A tryptophan on one strand of the target, an NTF2-related export protein from Lophotrochozoa, is the landmark of this site, which also takes in hydrophobic helix faces and a lysine-bearing loop. The binder is an antibody Fv. All structures and binding effects here come from computed models of the complex, not from measurements.

Target sequence: MATDLQDPKFRIDQASQAGQEFAKLYYETFDKRRTLLPKLYLPSATMVWQGNPVSGMDAIAKFQESLPTSEVSLESVDCQPLPDSVTQGQTSILVSTCGAVTFHGNPIRTFTQSFMLTVHKTDESKAISWKIASDCFRLQDS

Starting Fv: VH: QVQLQESGPGLVKPSQTLSLTCSFSGFSLSTPLVSVGWIRQPSGKGLEWLAHIYFDDDKTYNPSLKSRLTISKDTSKNQVSLKITSVTAADTAVYFCARLDPFIGALKSWGQGTLVTVSS VL: DIQMTQSTSSLSASVGDRVTITCRASQSIDNDANWYQQKPGKAVKLLIYWAFILHSGVPSRFSGSGSGTDYTLTISSLQQEDFATYFCQQSYNLPLTFGQGTKLEIK

Predicted structure:
């Protein structure tokens, strides 16, 4: 089970493997299965889209459904835990992405997006899961 | 490539403690959002989820077995261990470890399993 | 605990057949249903998650459907490698629970 230390993909994977898996799930869902995207958000989640705030999972779902169909090409993903002093002991993970997106009827644009992920544990009978607590999306201007 | 492999004693006597180890590669438990769990299958029966452990050492246990289960990790060895105390013949099963995806709640990568028989 | 019931314990079918395997949850699970394939001596494979999303690398002849309490796995044109046992699983509540399995056998 020795790791191949000369494989550049493995070295990158140590720092960002979970973030890359989340980002792949998120953008495949966004592009191909947008009606399921709310399953990745906390009920109390917030989103800022191009500077416009959207609060709560129901509002986020409605907003996302209003967007044209899309094709995302993901270029980079960074993933890091937030310090405990910021989160007061609750584990939270920052995922930052950048890439290109084409919305139907619009030219290709570059974008950045950041996600704060946290554990969702609302009552003792629910399965423990990780969800988006906050989301910030920005198309990049030239 | 994600790979998981179970190891266990094969044969355990009643009332003893069963110890299992899951060794894995292609990921680390120090990586955020990673979780590994244990599932068992008694001969000719269905699958039963036992426990899982997250990268931040958070743990969950099947309530019906919780008093007898202990899950732990050794991040430096890329290993997750499960102990089951006070075993009986009902604990005879194939034991699997698997990587849990914490967003969808699915067991994405499984080991091939190791048979443990409880017999005097 | 949420009980997952696969009422059919075995099915016989021929290569090329369309096969449907059903699973019923004891309460609504909001499409938090997963499907797995098990063959003797091999690692279990995830096929479907969120009731109908095909896991990466799974052939397109597999599909899932359902809502609420009733879920199905469909194989549109059965291949020889598809003879296996299929389990549904819910991830809505702890404990995670599985159906009893449906064994798909060659006719």
């Amino acid at each position: 089970m020795a790791t191949d230390l000369q494989d550049p993909k493995f070295r990158i994977d140590q720092a960002s493997q979970a973030g890359q898996e989340f980002a792949k799930l998120y953008y495949e869902t966004f592009d191909k299965r947008r009606t399921l995207l709310p399953k990745l958000y906390l009920p109390s989640a917030t989103m800022v889209w191009q500077g416009n705030p959207v609060s709560g999972m129901d509002a986020i779902a409605k907003f996302q459904e209003s967007l044209p169909t899309s094709e995302v090409s993901l270029e980079s993903v960074d993933c890091q835990p937030l310090p405990d002093s910021v989160t007061q002991g609750q584990t939270s993970i920052l995922v930052s992405t950048c890439g290109a997106v084409t919305f139907h009827g619009n030219p290709i644009r570059t974008f950045t997006q950041s996600f704060m992920l946290t554990v969702h544990k609302t009552d003792e009978s629910k399965a423990i899961s990780w969800k988006i607590a906050s989301d910030c999306f920005r198309l990049q201007d030239s | 490539q994600v790979q998981l492999q179970e190891s266990g004693p094969g044969l355990v006597k009643p009332s003893q403690t069963l110890s299992l180890t899951c060794s894995f590669s292609g990921f680390s438990l120090s990586t955020p959002l990673v979780s590994v769990g244990w599932i068992r299958q008694p001969s000719g029966k269905g699958l039963e989820w036992l426990a899982h452990i997250y990268f931040d050492d958070d743990k969950t246990y099947n309530p019906s077995l919780k008093s007898r289960l202990t899950i732990s990790k050794d991040t430096s060895k890329n290993q997750v261990s499960l102990k089951i105390t006070s075993v009986t013949a009902a604990d005879t099963a194939v034991y699997f470890c698997a990587r849990l995806d914490p967003f969808i709640g699915a067991l994405k990568s499984w080991g091939q399993g190791t048979l443990v028989t409880v017999s005097s | 605990d949420i009980q997952m019931t696969q009422s059919t314990s075995s099915l016989s079918a021929s290569v090329g057949d369309r096969v449907t395997i059903t699973c019923r949850a004891s309460q609504s699970i909001d499409n938090d249903a997963n499907w797995y394939q098990q063959k003797p001596g091999k690692a279990v494979k995830l096929l479907i998650y969120w009731a109908f999303i095909l896991h990466s690398g799974v052939p397109s002849r597999f599909s899932g459907s359902g809502s609420g309490t009733d879920y199905t796995l469909t194989i549109s044109s059965l291949q020889q490698e598809d003879f296996a046992t299929y389990f549904c699983q819910q991830s809505y509540n702890l404990p995670l629970t599985f159906g009893q399995g449906t064994k798909l056998e060659i006719k």

Numbering is sequential along each chain. HC and LC mark the binder's heavy and light chains, and residues without a prefix are the target's. At the start, the HC loops gather around that tryptophan, Trp130, while LC Trp50 lies against Leu25, Leu36, Lys39 and Leu40. Each variant is made from and compared with the parent, meaning the best design so far.

LC Asp32Gln/Asn93Phe is predicted to bind worse than the starting parent. LC Asp32 in CDR-L1 forms a salt bridge with Lys39, whereas the neutral glutamine finds no lasting partner. The phenylalanine in CDR-L3 rests on Lys126, but the whole pose shifts. Losing the charge pair is a plausible cause, though the two mutations are not separated.

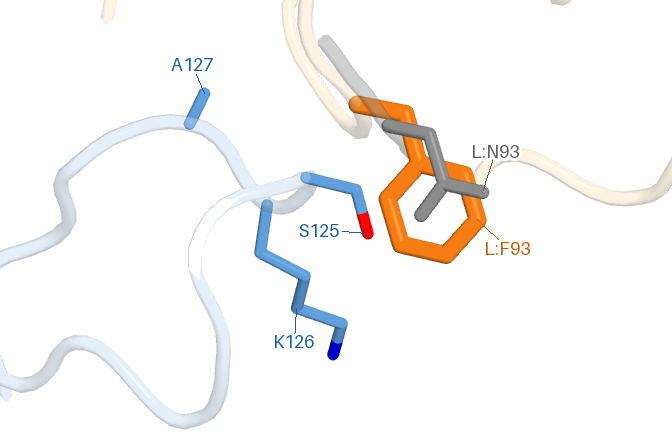
LC Asn93Phe beside Ser125, Lys126 and Ala127, with the old side chain gray, the new one orange and target residues blue. The close-ups each come from a single predicted structure, whose polar contacts are dashed; the text follows the consensus of the predictions, so the two can differ.

For the binder carrying HC Phe103Tyr, modelled association is disfavored relative to the parent. This CDR-H3 phenylalanine sits among Phe22, Leu25, Leu40, Leu117 and Trp130. Tyrosine adds a hydrogen bond to the Ala18 backbone but loses Leu40 and Leu117, suggesting that this greasy pocket accommodates a hydroxyl poorly.

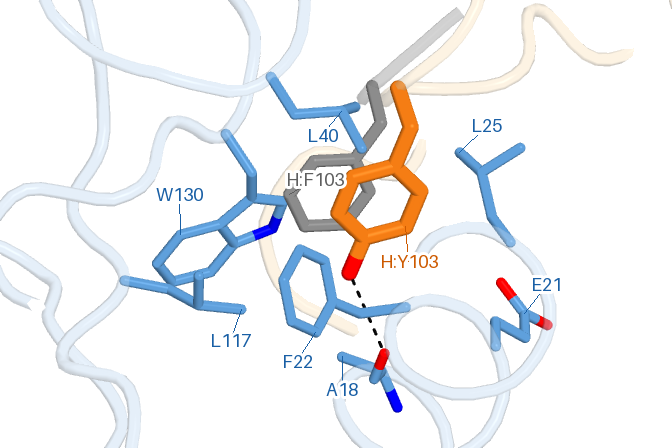
HC Phe103Tyr among Ala18, Phe22, Leu25, Leu40, Leu117 and Trp130.

HC Leu33Phe leaves the Fv about as good a predicted binder, so the parent stays. In CDR-H1, the ring keeps leucine's contacts with Ala18, Ile93 and Trp130 and adds Leu117. Elsewhere, LC Asp30 loses its salt bridge with Lys39, which may offset the extra packing.

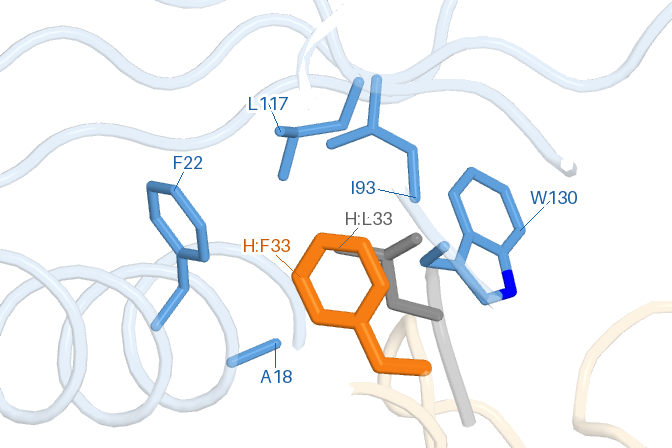
HC Leu33Phe with Ala18, Phe22, Ile93, Leu117 and Trp130.

Against the parent, HC Thr31His computes as better and is carried forward. Threonine only grazes Gln14 and Ala18, while the larger imidazole lies against both and hydrogen-bonds to the Gln14 backbone. Next door, HC Pro32 gains packing and a backbone hydrogen bond with Trp130. Histidine, flat and polar, probably seats CDR-H1 more firmly on the helix.

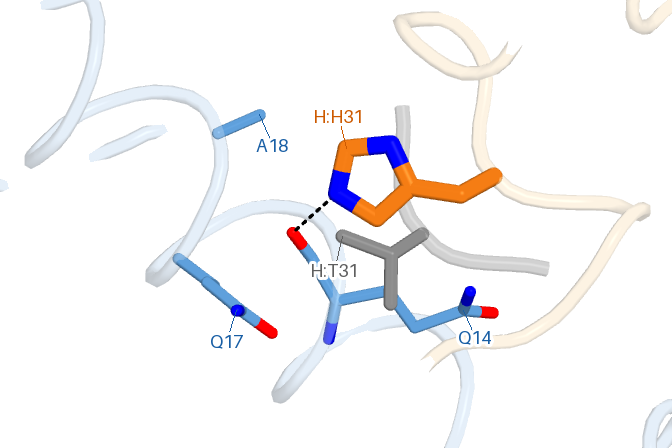
HC Thr31His next to Gln14, Gln17 and Ala18.

With HC Pro102Leu, predicted association is less favorable than the parent's. Either residue at this CDR-H3 position touches Trp130 and shares a main-chain hydrogen bond with it, so the local contacts don't explain the drop. The cost may be indirect, since HC Tyr54 loses its bond to the Ile128 backbone and HC Phe55 comes off Trp130.

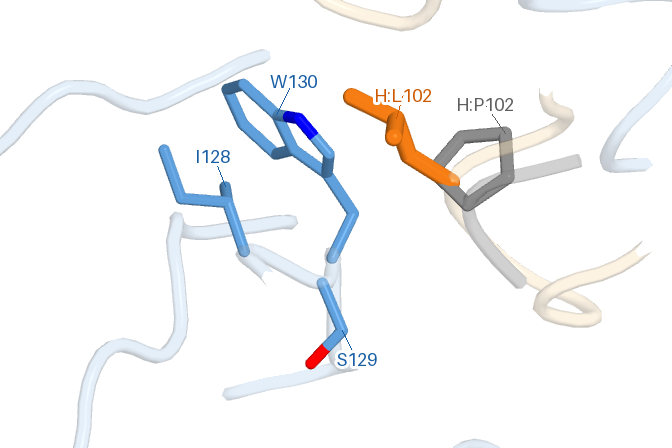
HC Pro102Leu alongside Ile128, Ser129 and Trp130.

HC Asp58Met makes the Fv a weaker binder in the model. The CDR-H2 aspartate pairs with Lys121 and touches Ile128. Methionine contacts both but has no charge to offer, and nonpolar contact apparently cannot replace the salt bridge.

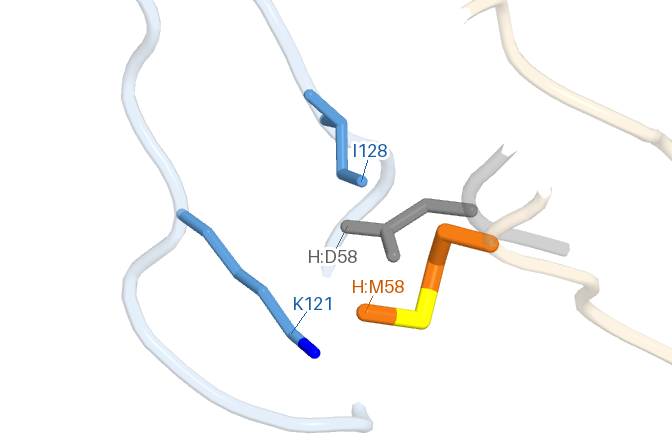
HC Asp58Met with Lys121 and Ile128.

The variant HC Asp56Ser/LC Leu94Phe is predicted to do worse than the parent. HC Asp56 also pairs with Lys121, and the short, neutral serine makes no stable contact. In CDR-L3, phenylalanine keeps the main-chain bond to Ser125 and the contacts with Lys126 and Ala127, but stops packing against Ser125. The lost salt bridge is a likely suspect, though either mutation could contribute.

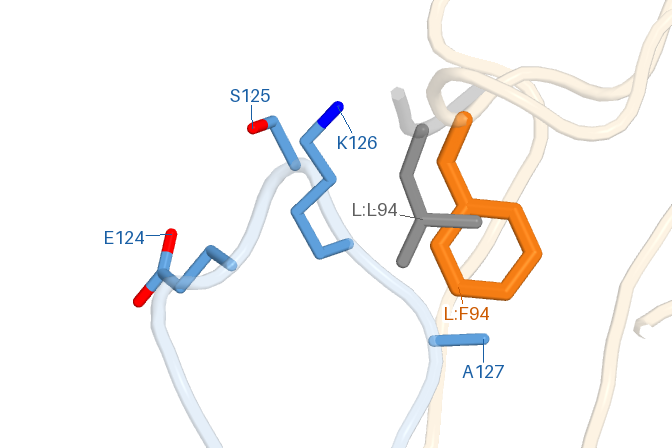
LC Leu94Phe by Glu124, Ser125, Lys126 and Ala127.

For the binder carrying HC Pro102Leu/Phe103Leu, computed association is favored, and this becomes the parent. HC Leu102 keeps the main-chain bond with Trp130. HC Leu103 still meets Phe22, Leu25 and Trp130, though it gives up Leu40 and Leu117. Meanwhile HC Ser30 reaches Phe10, and HC His31 gains hydrogen bonds to Gln14 and Glu21 as HC Arg99 loses its salt bridge with Glu21.

HC Pro102Leu alone fares worse on the same parent, so HC Phe103Leu makes the difference in that background, although its effect alone is unknown. Perhaps a smaller residue in the pocket lets the HC loops settle differently.

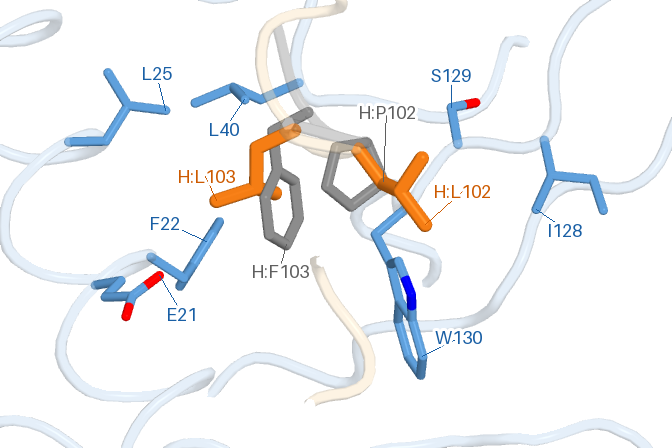
HC Pro102Leu/Phe103Leu with Glu21, Phe22, Leu25, Leu40 and Trp130.

HC Leu33Phe, made on this parent, gives a stronger predicted binder and is kept. Leucine here touches Ala18 and Trp130, and phenylalanine holds both while adding the aromatic Phe22. The same mutation is neutral on the starting Fv. One reading is that shrinking HC residue 103 leaves room for a ring beside Phe22, but the other intervening mutations could matter too.

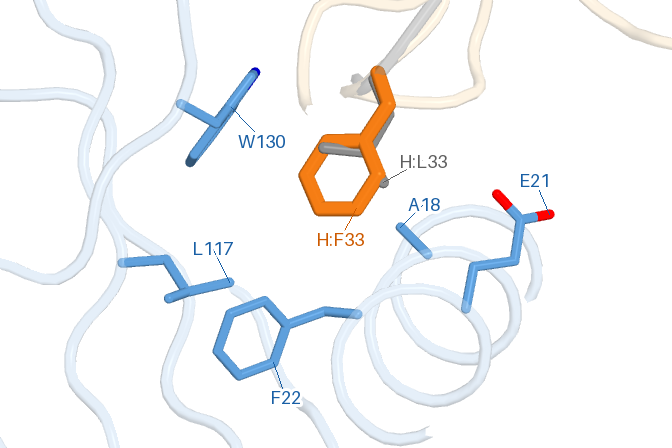
HC Leu33Phe among Ala18, Glu21, Phe22, Leu117 and Trp130.

HC Thr60Asp/LC Ile53Thr computes as roughly equivalent to the parent and is not kept. HC residue 60 stays at the fringe, brushing Ala127 instead of Ile128, while HC Asp58 loses its salt bridge with Lys121. In CDR-L2, the smaller threonine keeps Arg33 but lets go of Leu36, with no evident net cost.

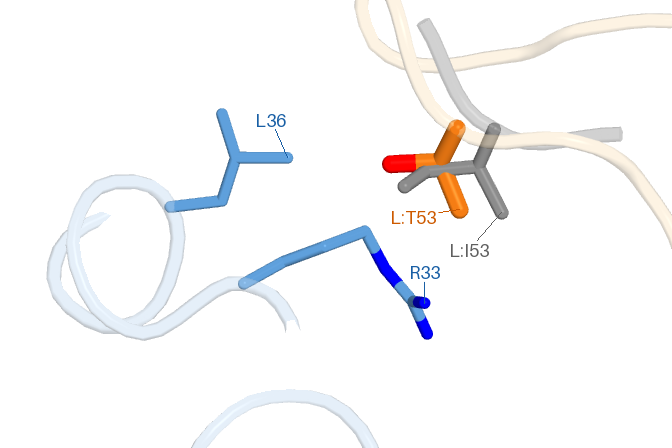
LC Ile53Thr beside Arg33 and Leu36.

With LC Leu96Trp, expected association is on par with the parent, which stays. The CDR-L3 leucine has no persistent contact, and the much larger indole reaches Ala127. Touching one small loop residue seems to add little.

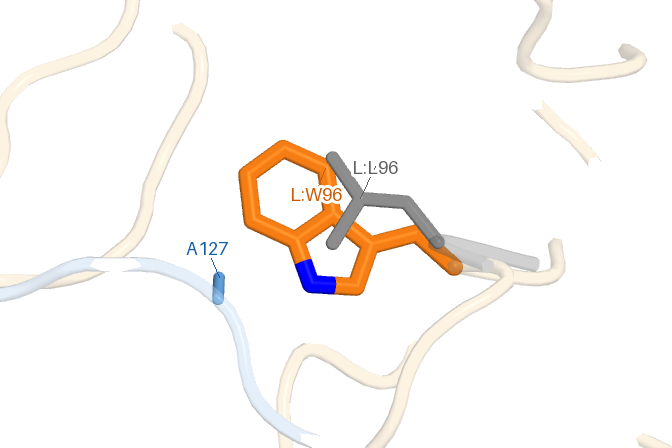
LC Leu96Trp near Ala127.

HC Pro32Ala leaves the Fv a weaker predicted binder. The proline ring nestles among Gln14, Ala15, Ala18, Ile93 and Trp130, linking helix and sheet. Alanine retains only the packing and backbone hydrogen bond with Trp130, and HC His31 loses the bond from its backbone to Gln14. Proline probably both fills this space and stiffens CDR-H1.

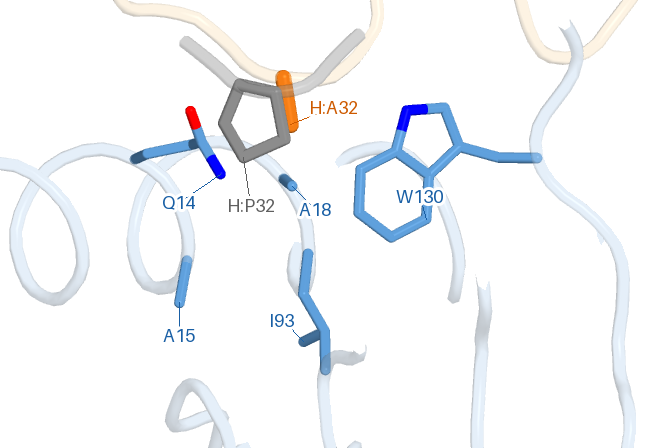
HC Pro32Ala with Gln14, Ala15, Ala18, Ile93 and Trp130.

LC Asn31Leu comes out about level with the parent in the prediction and is set aside. Asparagine in CDR-L1 hardly reaches Lys39, whereas leucine lies against it. LC Asn93 loses a hydrogen bond to Lys126, so the changes may cancel.

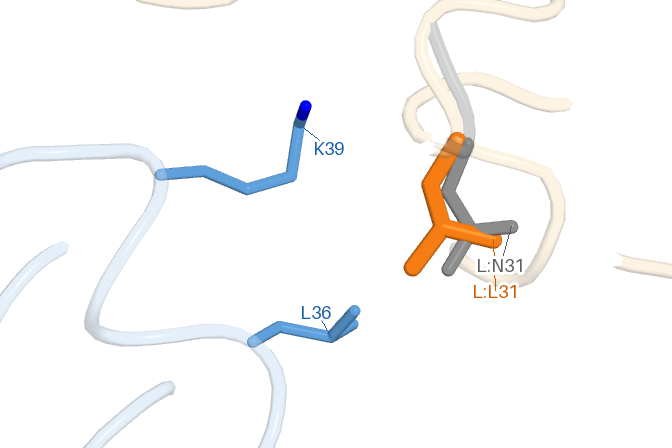
LC Asn31Leu next to Leu36 and Lys39.

For the binder carrying HC Thr60Asp alone, modelled association roughly matches the parent's, and the parent stays. Threonine skims Ile128, while aspartate forms a salt bridge with Lys121. However, HC Asp56 and HC Asp58 both lose theirs, so the lysine appears simply to swap partners.

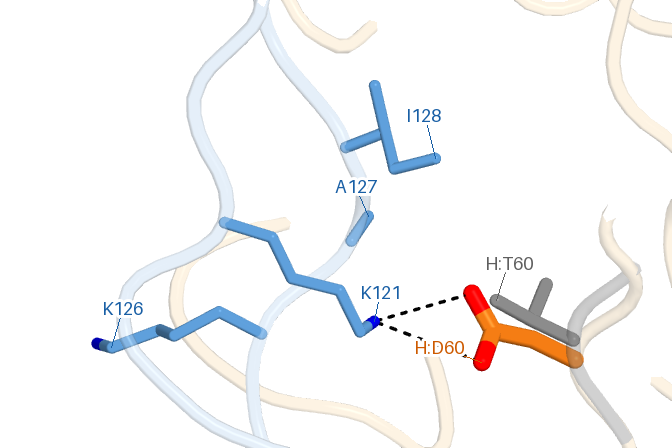
HC Thr60Asp with Lys121, Lys126, Ala127 and Ile128.

LC Ile53Asn yields an about equally good binder by prediction and is not adopted. Isoleucine's packing against Arg33 and Leu36 fades to a light touch, while LC Phe52 picks up Arg33 and LC Tyr49 meets Leu25. As with threonine here, a hydrophobic side chain looks dispensable.

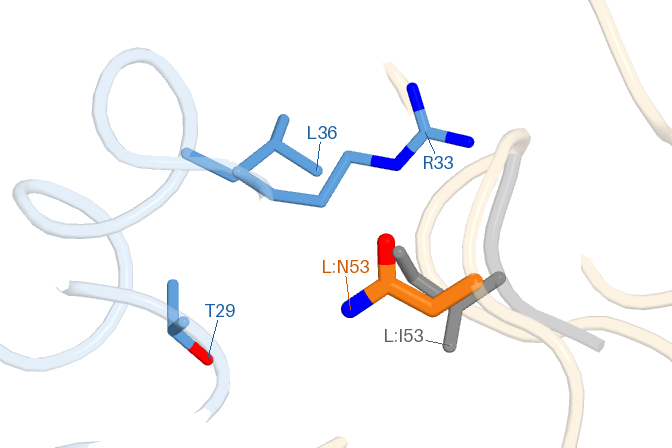
LC Ile53Asn near Thr29, Arg33 and Leu36.

Compared with the parent, LC Tyr92Ala computes as about the same and is not retained. Tyrosine and alanine alike only graze Lys126 and Ala127, so this CDR-L3 ring seems to do little at the interface.

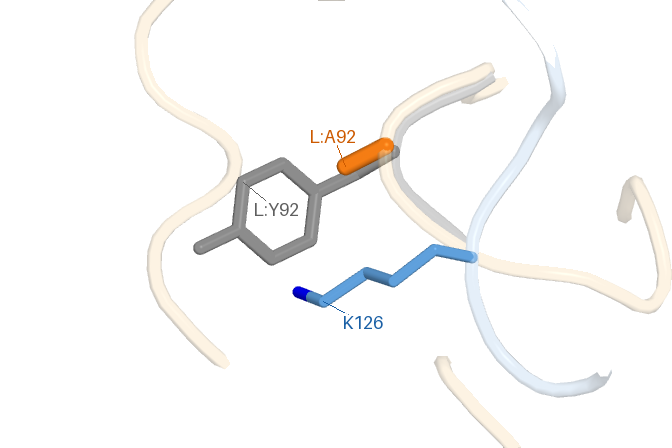
LC Tyr92Ala beside Lys126.

With LC Tyr92Gln/Leu94Asn, predicted association is on par with the parent, which stays. Glutamine gains a main-chain hydrogen bond with Ala127. Asparagine keeps the one with Ser125 but loses leucine's packing against Lys126 and Ala127. This loop may be held largely through backbone, or the gain and loss may balance.

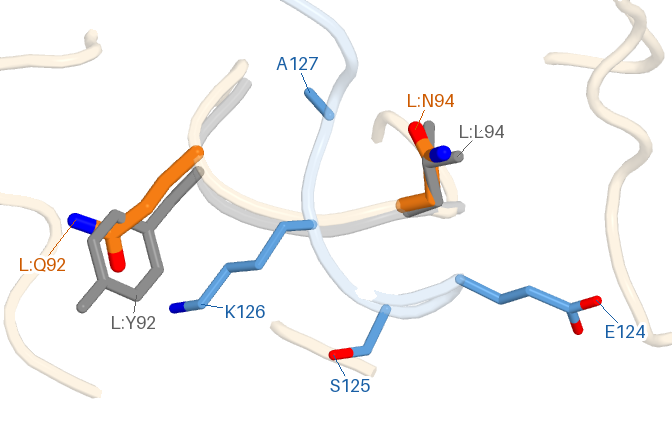
LC Tyr92Gln/Leu94Asn along Glu124, Ser125, Lys126 and Ala127.

The best design overall carries HC Thr31His/Leu33Phe/Pro102Leu/Phe103Leu with an unchanged LC. It is predicted to bind far better than the start, and its interface is modelled with confidence.

Final Fv: VH: QVQLQESGPGLVKPSQTLSLTCSFSGFSLSHPFVSVGWIRQPSGKGLEWLAHIYFDDDKTYNPSLKSRLTISKDTSKNQVSLKITSVTAADTAVYFCARLDLLIGALKSWGQGTLVTVSS VL: DIQMTQSTSSLSASVGDRVTITCRASQSIDNDANWYQQKPGKAVKLLIYWAFILHSGVPSRFSGSGSGTDYTLTISSLQQEDFATYFCQQSYNLPLTFGQGTKLEIK

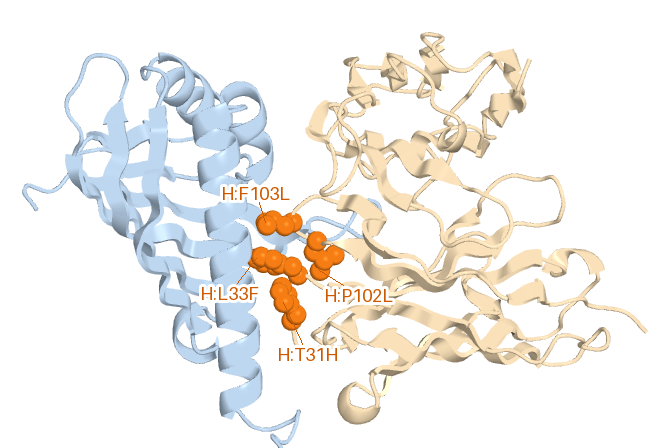
The final complex, with the target pale blue, the binder pale orange and side chains that differ from the start as orange spheres.

For this target, the predictions favor a snug hydrophobic core around Trp130, Ala18, Phe22 and Leu25. In CDR-H1, that means a hydrogen-bonding histidine at HC 31, proline at HC 32 and, with the other mutations in place, phenylalanine at HC 33. In CDR-H3, it means leucines at HC 102 and 103 taken together, with the main-chain bond to Trp130 intact. Around that core, they favor acidic residues at HC 56 and 58 for Lys121 and at LC 32 for Lys39, with the cleanest evidence at HC 58. LC Trp50 covers the leucine-rich helical patch, although no variant tests it.

The models argue against a hydroxyl on the HC 103 ring, trimming HC Pro32, using HC Pro102Leu alone, or neutralizing those aspartates. An extra acid at HC 60 and the mutations tried at LC 31, 53, 92 and 96 bring no predicted gain.